# Reshaping a nanobody against a Psychrobacter repeat protein

The starting design was a 119-residue nanobody (VHH), and its target was a tetratricopeptide repeat protein from Psychrobacter, possibly just one domain of it. The nanobody had no reliable modelled position on that target. Every structure and binding effect here was computed, and however plausible, none was measured.

Target sequence: MTVSAIAIQEFEEDDFIECTQQTLEDIRDFNVYEAAAEKGDPSAQSEVAVMYFIGQGVIKDIPTGIKWLEKSANQGDATAQHHLSLMYNRGYGVRQSKMEAKKWFGKACDNGSQSACDEYRKLNQK

Starting nanobody: QVQLVESGGGLVQPGGSLRLSCAASGSLDDFNVLGWYRQAPGEQRESVASMILPEEDKYADSVKGRFTISRDNAKNTVALQMNSLKPEDTAVYYCHAAHTTRRGSENYWGQGTQVTVSS

A model of the two together, with the target as the first chain:
Amino acid sequence: MTVSAIAIQEFEEDDFIECTQQTLEDIRDFNVYEAAAEKGDPSAQSEVAVMYFIGQGVIKDIPTGIKWLEKSANQGDATAQHHLSLMYNRGYGVRQSKMEAKKWFGKACDNGSQSACDEYRKLNQK
Amino acid sequence: QVQLVESGGGLVQPGGSLRLSCAASGSLDDFNVLGWYRQAPGEQRESVASMILPEEDKYADSVKGRFTISRDNAKNTVALQMNSLKPEDTAVYYCHAAHTTRRGSENYWGQGTQVTVSS
């Protein structure tokens, strides 16, 4: 989910606290998703991963975001598998690995991501 | 605050290739959006290619299949490989980085590098 256009709030006079990066709304949202992610919800795990990647409601922490994304991907969530494959393919938050990217593209393809299928075929061609 | 510096532009014949590179003064991991825009004389700046964490890369229809965006973590750069160049690709190309959240977007731009495709 892209959060670029969403303004959570008009900016209030107590900017001092928000100037550090977060609103109370973002923190509350993170806590809700984290609770669901801890219970094993793969969609919540993927959402928590994105929140860590961009620092929304929590201090930005790419390594922790990757761990949550891996948990979702290991449960078969095609979106998480596709995102994880892209991160390995780019070397974002992990050491770049075409081998790991191919593995996760293949799994995401099997679980319904057509763009992952296209990438998997590219990596198999000589 | 954050500086982006492009390199790799120049003059090339139709059908040729160029590789643009963009170096950042801070870690590229600080941004969830990295990309390239271009502006031809008399036209508005348009998106050419972007990497949007964690989603798939996006390309303008006019460059799809010919251009590839990538990043090099060791050099802390983002690159644009441009193949099969056409005269209509002539423009100033700008590196773009952003940190985008639900509260808004913080955008950073390079000063641009000229690409000219001409016989």
């Amino acid at each position: 989910m892209t959060v670029s256009a969403i303004a959570i709030q008009e900016f209030e006079e107590d900017d001092f606290i928000e100037c550090t990066q977060q609103t109370l709304e973002d923190i509350r949202d993170f806590n809700v998703y984290e609770a669901a992610a801890e219970k094993g919800d793969p969609s919540a795990q993927s959402e928590v991963a994105v929140m860590y990647f961009i620092g929304q409601g929590v201090i930005k922490d790419i390594p922790t975001g990757i761990k949550w994304l891996e948990k979702s991907a290991n449960q078969g969530d095609a979106t998480a598998q596709h995102h994880l494959s892209l991160m390995y393919n780019r070397g974002y938050g992990v050491r770049q690995s075409k081998m790991e990217a191919k593995k996760w593209f293949g799994k995401a393809c099997d679980n319904g991501s057509q763009s992952a299928c296209d990438e998997y075929r590219k990596l198999n061609q000589k | 605050q954050v500086q982006l510096v492009e390199s790799g532009g120049g003059l090339v014949q139709p059908g040729g290739s160029l590789r643009l590179s963009c170096a950042a003064s801070g870690s590229l991991d600080d941004f969830n959006v990295l990309g390239w825009y271009r502006q031809a004389p008399g036209e508005q700046r348009e998106s050419v290619a972007s990497m949007i964490l964690p989603e798939e890369d996006k390309y303008a229809d006019s460059v799809k299949g010919r251009f590839t965006i990538s990043r090099d973590n060791a050099k802390n750069t983002v690159a644009l490989q441009m193949n099969s160049l056409k005269p209509e690709d002539t423009a100033v190309y700008y590196c773009h980085a952003a940190h985008t959240t639900r509260r808004g977007s913080e955008n950073y731009w390079g000063q641009g590098t000229q690409v000219t495709v001409s016989s």

Residues are numbered sequentially along each chain, without an antibody numbering scheme. Every change was made in the nanobody and compared with the parent sequence, meaning the best design up to that point.

## 1. Glu55 to Gln

Engineered into CDR2, Glu55 to Gln was predicted to loosen binding. The change removed a negative charge, but neither version settled on the target, so no contacts could explain the result. The parent stayed.

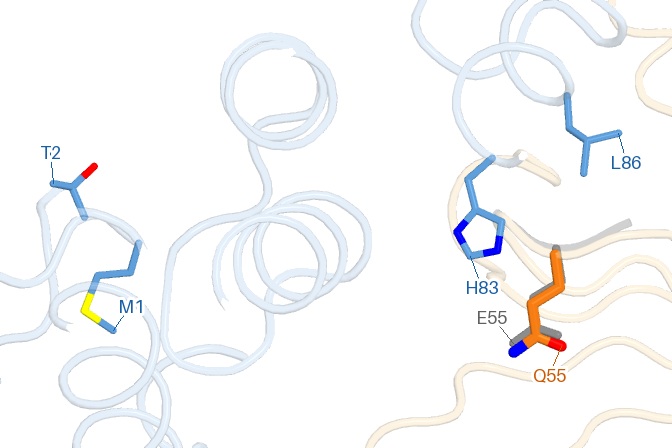
Glu55 to Gln, with the old side chain gray, the new one orange and target residues, including His83 and Leu86, blue. The close-ups each come from a single predicted structure, whose polar contacts are dashed; the text follows the consensus of the predictions, so the two can differ.

## 2. Pro54 to His and Glu55 to Leu

When Pro54 went to His and Glu55 to Leu, predicted binding went down. This CDR2 mutant also lacked a dependable pose, and neither change could be blamed individually. Both were dropped.

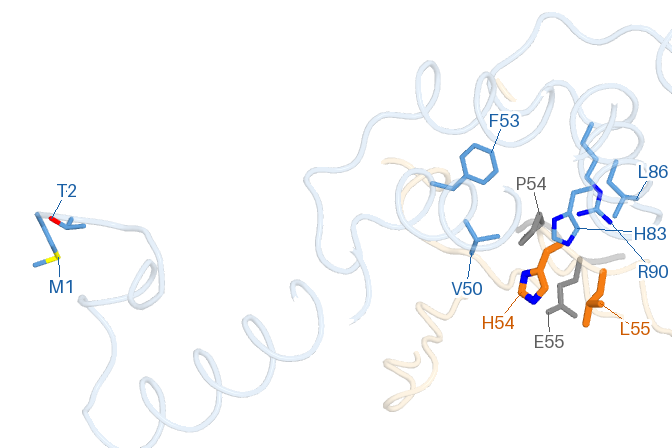
Pro54 to His and Glu55 to Leu, with target residues including Phe53, His83 and Arg90.

## 3. Arg103 to His

Given Arg103 to His, the model expected improved binding. A credible pose emerged, in which the CDR3 histidine lay against the target's Gln22 and Asp26 and hydrogen-bonded to the latter. A compact polar ring may have suited this helical surface better than a long, flexible arginine. The mutant became the parent sequence.

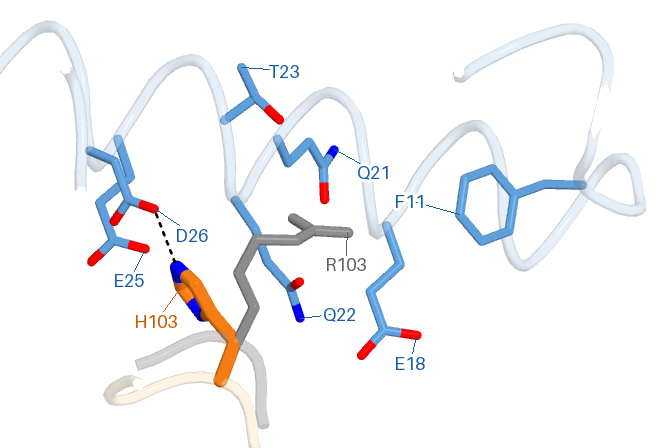
Arg103 to His, with target residues including Gln22, Glu25 and Asp26.

## 4. Glu56 to Asp

The Glu56 to Asp mutant was predicted to bind far more avidly than the parent. In CDR2, the glutamate had sat near the target's Glu119, pairing two negative charges. Aspartate, one carbon shorter, avoided that encounter, hydrogen-bonded to the target's His82 and Ser115, and rested against His82. Trading repulsion for hydrogen bonds probably drove the gain.

Elsewhere, the nanobody's His99 gained packing against target Ile54, while its His103 lost packing against target Asp26. Asp56 was carried forward.

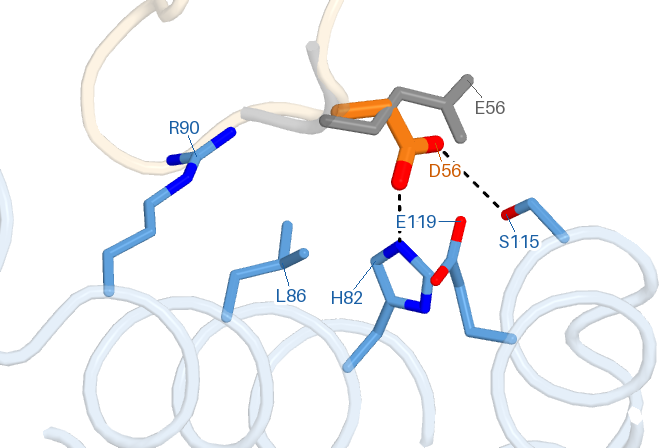
Glu56 to Asp, with target residues including His82, Ser115 and Glu119.

## 5. Glu55 to Gln

Compared with the new parent, Glu55 to Gln produced looser predicted binding. Its backbone hydrogen bond to target Arg90 survived. However, the nanobody's Asp56 and His99 lost their packing against target His82 and Ile54, and its Asn73 lost a hydrogen bond to the Arg90 backbone. The negative charge may have helped seat CDR2, so Glu55 stayed.

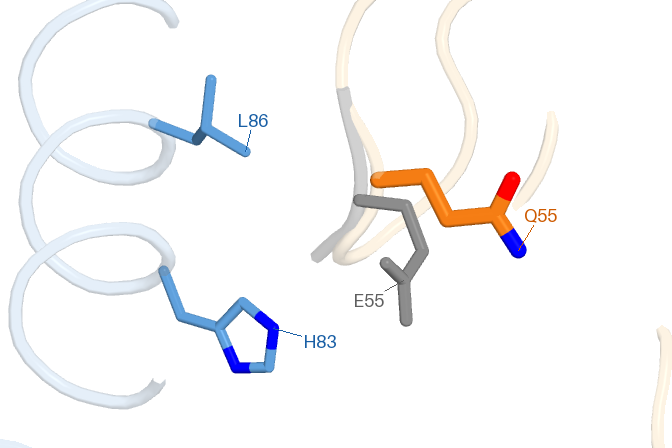
Glu55 to Gln, with the target's His83 and Leu86.

## 6. Thr100 to Ile

With Thr100 to Ile in place, the target was engaged far worse in the model. The CDR3 threonine had only grazed target Ile54, yet the mutant lost its reliable pose. So faint a contact did not explain the collapse. Thr100 was retained.

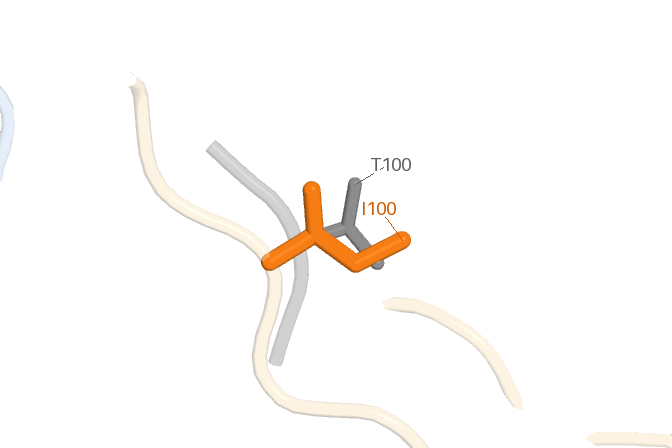
Thr100 to Ile, overlaid on the parent's pose, with no target residue near enough to draw.

## 7. Asp57 to Glu

Introduced into CDR2, Asp57 to Glu greatly loosened predicted binding. Aspartate had formed a salt bridge with target Arg90, whereas the mutant could not be placed with confidence. Since the charge was unchanged, the length of the side chain seemed to matter. The change was discarded.

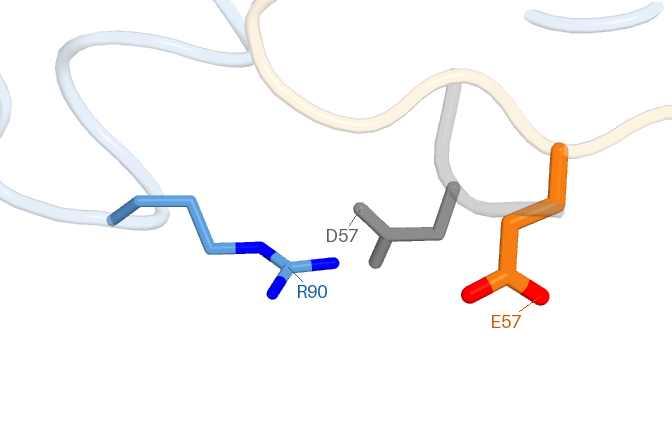
Asp57 to Glu, with the target's Arg90.

## 8. Asp29 to Asn

When the nanobody's Asp29 became Asn, predicted binding stayed about level. This CDR1 residue kept its backbone hydrogen bond to target Lys60 and its packing on Tyr92, losing only the contact with Ile62. Its charge appeared dispensable, but with nothing gained, the parent stayed.

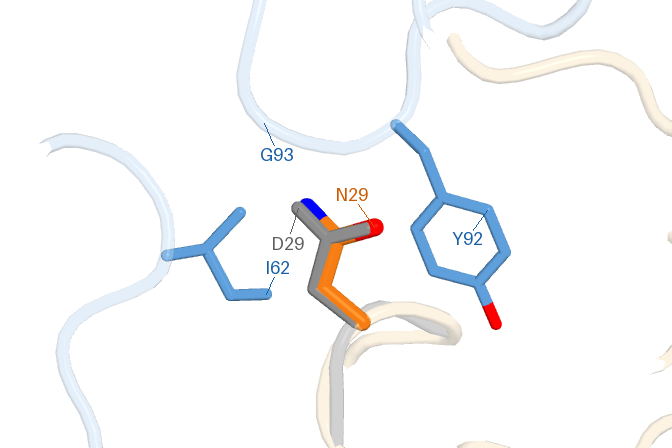
Asp29 to Asn, with the target's Ile62, Tyr92 and Gly93.

## 9. Asn32 to Phe

Given Asn32 to Phe, the model expected greatly diminished binding. The CDR1 asparagine had nestled against target Ile54, and the mutant had no trustworthy pose. Although isoleucine is a natural partner for hydrophobic groups, the ring may have been too bulky here. Asn32 remained.

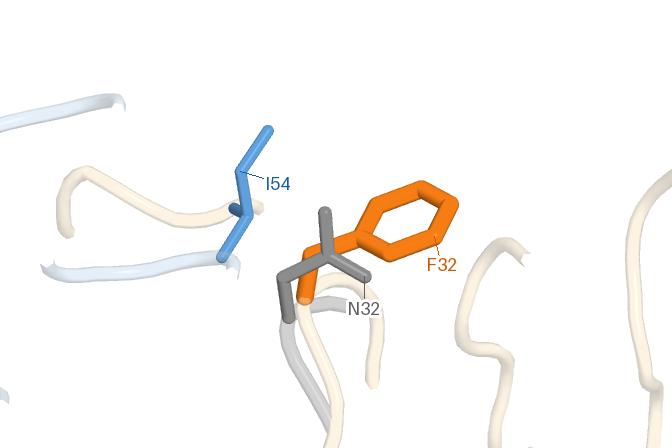
Asn32 to Phe, overlaid on the parent's pose, with the target's Ile54.

## 10. Asp56 to Thr

The Asp56 to Thr mutant was expected to bind far less avidly than the parent. Aspartate had hydrogen-bonded to target His82 and Ser115, but threonine left the nanobody without a settled position. Alongside the glutamate result, this suggested that the site needed both a short side chain and a carboxylate. Asp56 stayed.

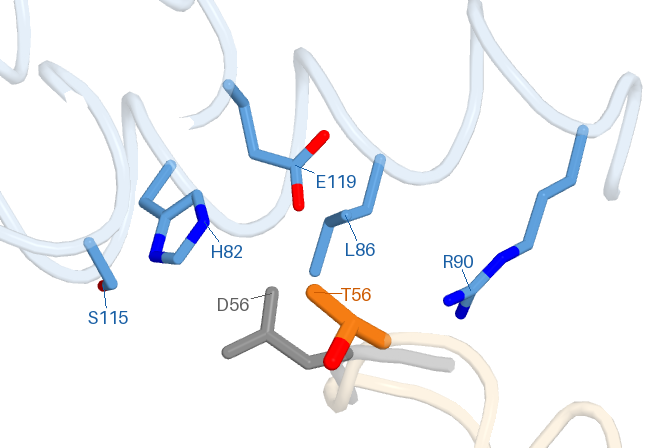
Asp56 to Thr, with target residues including His82, Ser115 and Glu119.

## 11. Leu34 to Met

Relative to the parent, Leu34 to Met gave looser modelled binding. Both residues merely brushed target Tyr92 from CDR1, and the nanobody's His103 even regained packing against target Asp26. The contacts did not account for the decline, and the change was dropped.

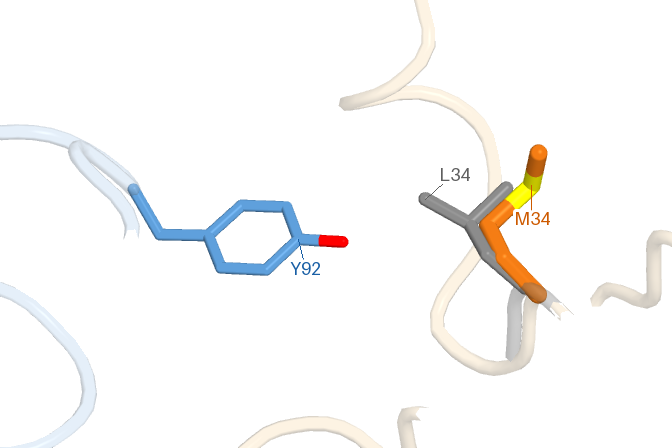
Leu34 to Met, with the target's Tyr92.

## 12. Ile52 to Leu

With Ile52 to Leu in place, the nanobody was predicted to engage the target far worse. Either residue scarcely touched target Arg90, but the mutant's Asp56 and His99 no longer packed against target His82 and Ile54. Isoleucine branches closer to the backbone, which may have helped hold CDR2 in shape. It was kept.

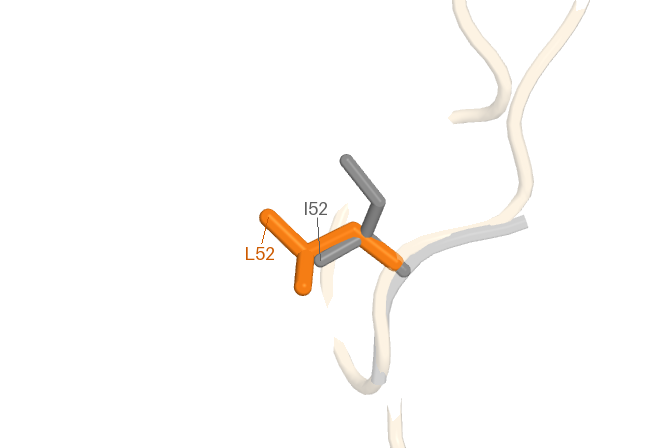
Ile52 to Leu, with no target residue close enough to draw.

## 13. Asp30 to Tyr

Built into CDR1, Asp30 to Tyr weakened predicted binding. The backbone hydrogen bond to target Lys60 persisted, but the ring added no contacts, and the nanobody's His99 lost its packing on target Ile54. Removing an acid near a lysine may also have been costly. The parent stood.

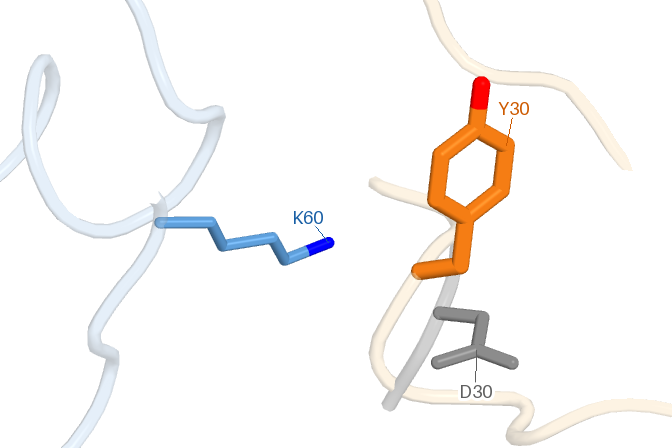
Asp30 to Tyr, with the target's Lys60.

## 14. His99 to Gln

When His99 was changed to Gln, computed binding fell. Glutamine preserved the hydrogen bond from CDR3 to the backbone of target Ile54 but no longer packed against that residue, suggesting that a ring's flat face mattered. The nanobody's Asp56 also lost packing on target His82. The change was set aside.

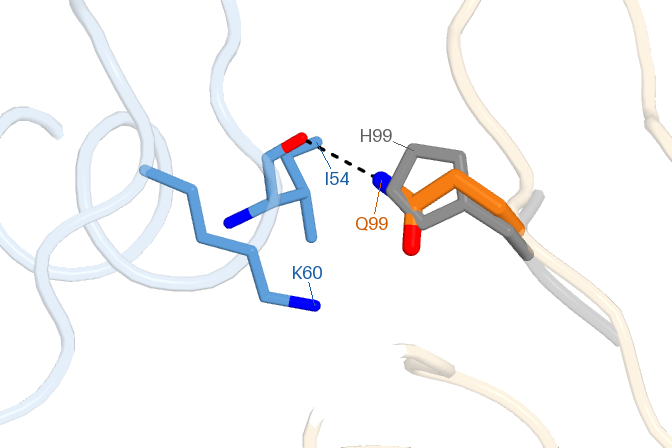
His99 to Gln, with the target's Ile54 and Lys60.

## 15. Arg102 to Lys and His103 to Gln

Given Arg102 to Lys together with His103 to Gln, the model expected diminished binding. Arginine had formed salt bridges with the target's Asp26 and Asp29 and lain against its Glu25 and Gln56. Lysine kept only the Asp29 bridge and the Gln56 packing, adding a backbone hydrogen bond to Gln56. The nanobody's Gln103 still hydrogen-bonded to target Asp26 but lost contact with Gln22.

Elsewhere, the nanobody's Thr101 gained packing on target Ile54, and its Asp56 lost packing on target His82. Arginine's broad charged tip may have spanned the acids better, though the two changes were not separated. Neither was kept.

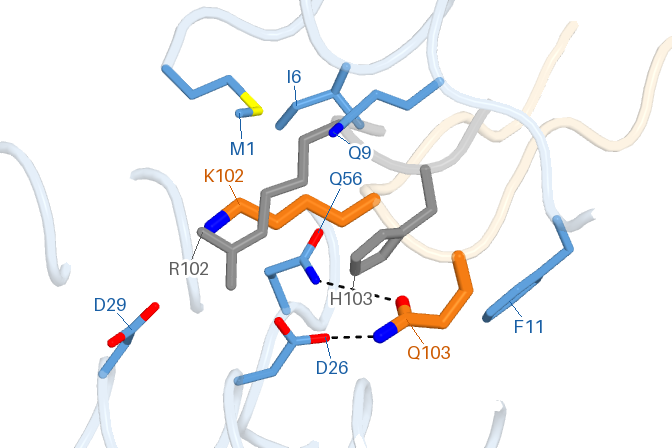
Arg102 to Lys and His103 to Gln, with target residues including Asp26, Asp29 and Gln56.

## 16. Met51 to Gln

The Met51 to Gln mutant was predicted to bind much less avidly than the parent. In CDR2, methionine had packed against target Arg90 and Tyr92, while glutamine held only Arg90. The pose shifted, and the nanobody's Asp56 and His99 lost packing against their target partners. A polar amide was probably a poor substitute for a nonpolar side chain here, and Met51 stayed.

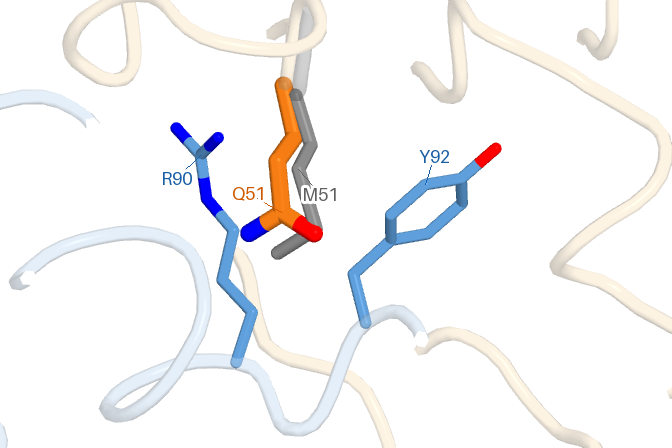
Met51 to Gln, with the target's Arg90 and Tyr92.

## 17. Pro54 to Phe and His99 to Trp

Compared with the parent, Pro54 to Phe plus His99 to Trp produced tighter predicted binding. Phenylalanine kept proline's contacts with target Val50, Phe53 and His83 and also reached Met87. Tryptophan packed on target Ile54, giving up histidine's hydrogen bond to that residue's backbone. In the nanobody framework, Arg71 gained a hydrogen bond to the backbone of target Arg90, and Asn73 gained packing on target Gly91.

There were costs: the nanobody's Asn32, Leu53 and Asp56 lost packing on target Ile54, Met87 and His82, respectively, and Asp56 came near target Glu119. Larger rings plausibly covered the hydrophobic surface better, but neither change could be credited alone. Both were kept.

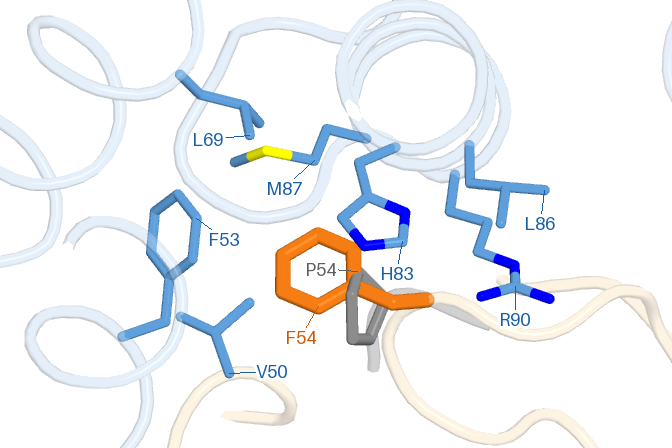
Pro54 to Phe, with target residues including Val50, Phe53, His83 and Met87.

## What this target wants from a binder

The best design combined Pro54 to Phe, Glu56 to Asp, His99 to Trp and Arg103 to His. It had a confidently modelled interface and far better predicted binding than the start.

Final nanobody: QVQLVESGGGLVQPGGSLRLSCAASGSLDDFNVLGWYRQAPGEQRESVASMILFEDDKYADSVKGRFTISRDNAKNTVALQMNSLKPEDTAVYYCHAAWTTRHGSENYWGQGTQVTVSS

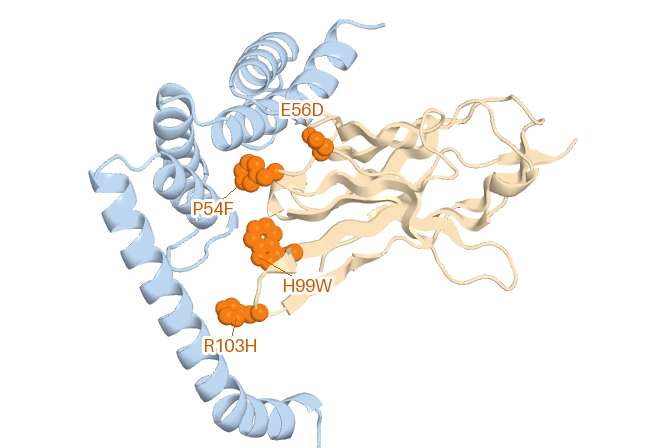
The final complex, with the target pale blue, the nanobody pale orange and the side chains that differ from the start as orange spheres.

In CDR2, the predictions favored short acids: Asp56 for the target's His82 and Ser115, and Asp57 for its Arg90. Target Arg90 was a hub, also contacting the nanobody's Met51, Ile52 and Glu55 and the framework residues Arg71 and Asn73. The target's hydrophobic surface favored aromatic rings, tested as a pair, with Phe54 against the patch around target Val50 and Phe53 and Trp99 against target Ile54. The acidic helix bearing the target's Glu25, Asp26 and Asp29 was best matched by the nanobody's positively charged Arg102, with His103 alongside. In CDR1, position 29 met target Lys60 and Tyr92 about as well with Asn as with Asp.

The predictions argued against lengthening either CDR2 aspartate, neutralizing positions 55 or 56, making position 51 polar, or putting bulky rings at 30 or 32. They also favored leaving the nanobody's Leu34, Ile52 and Thr100 alone, since even modest changes to these lightly contacting residues weakened modelled binding.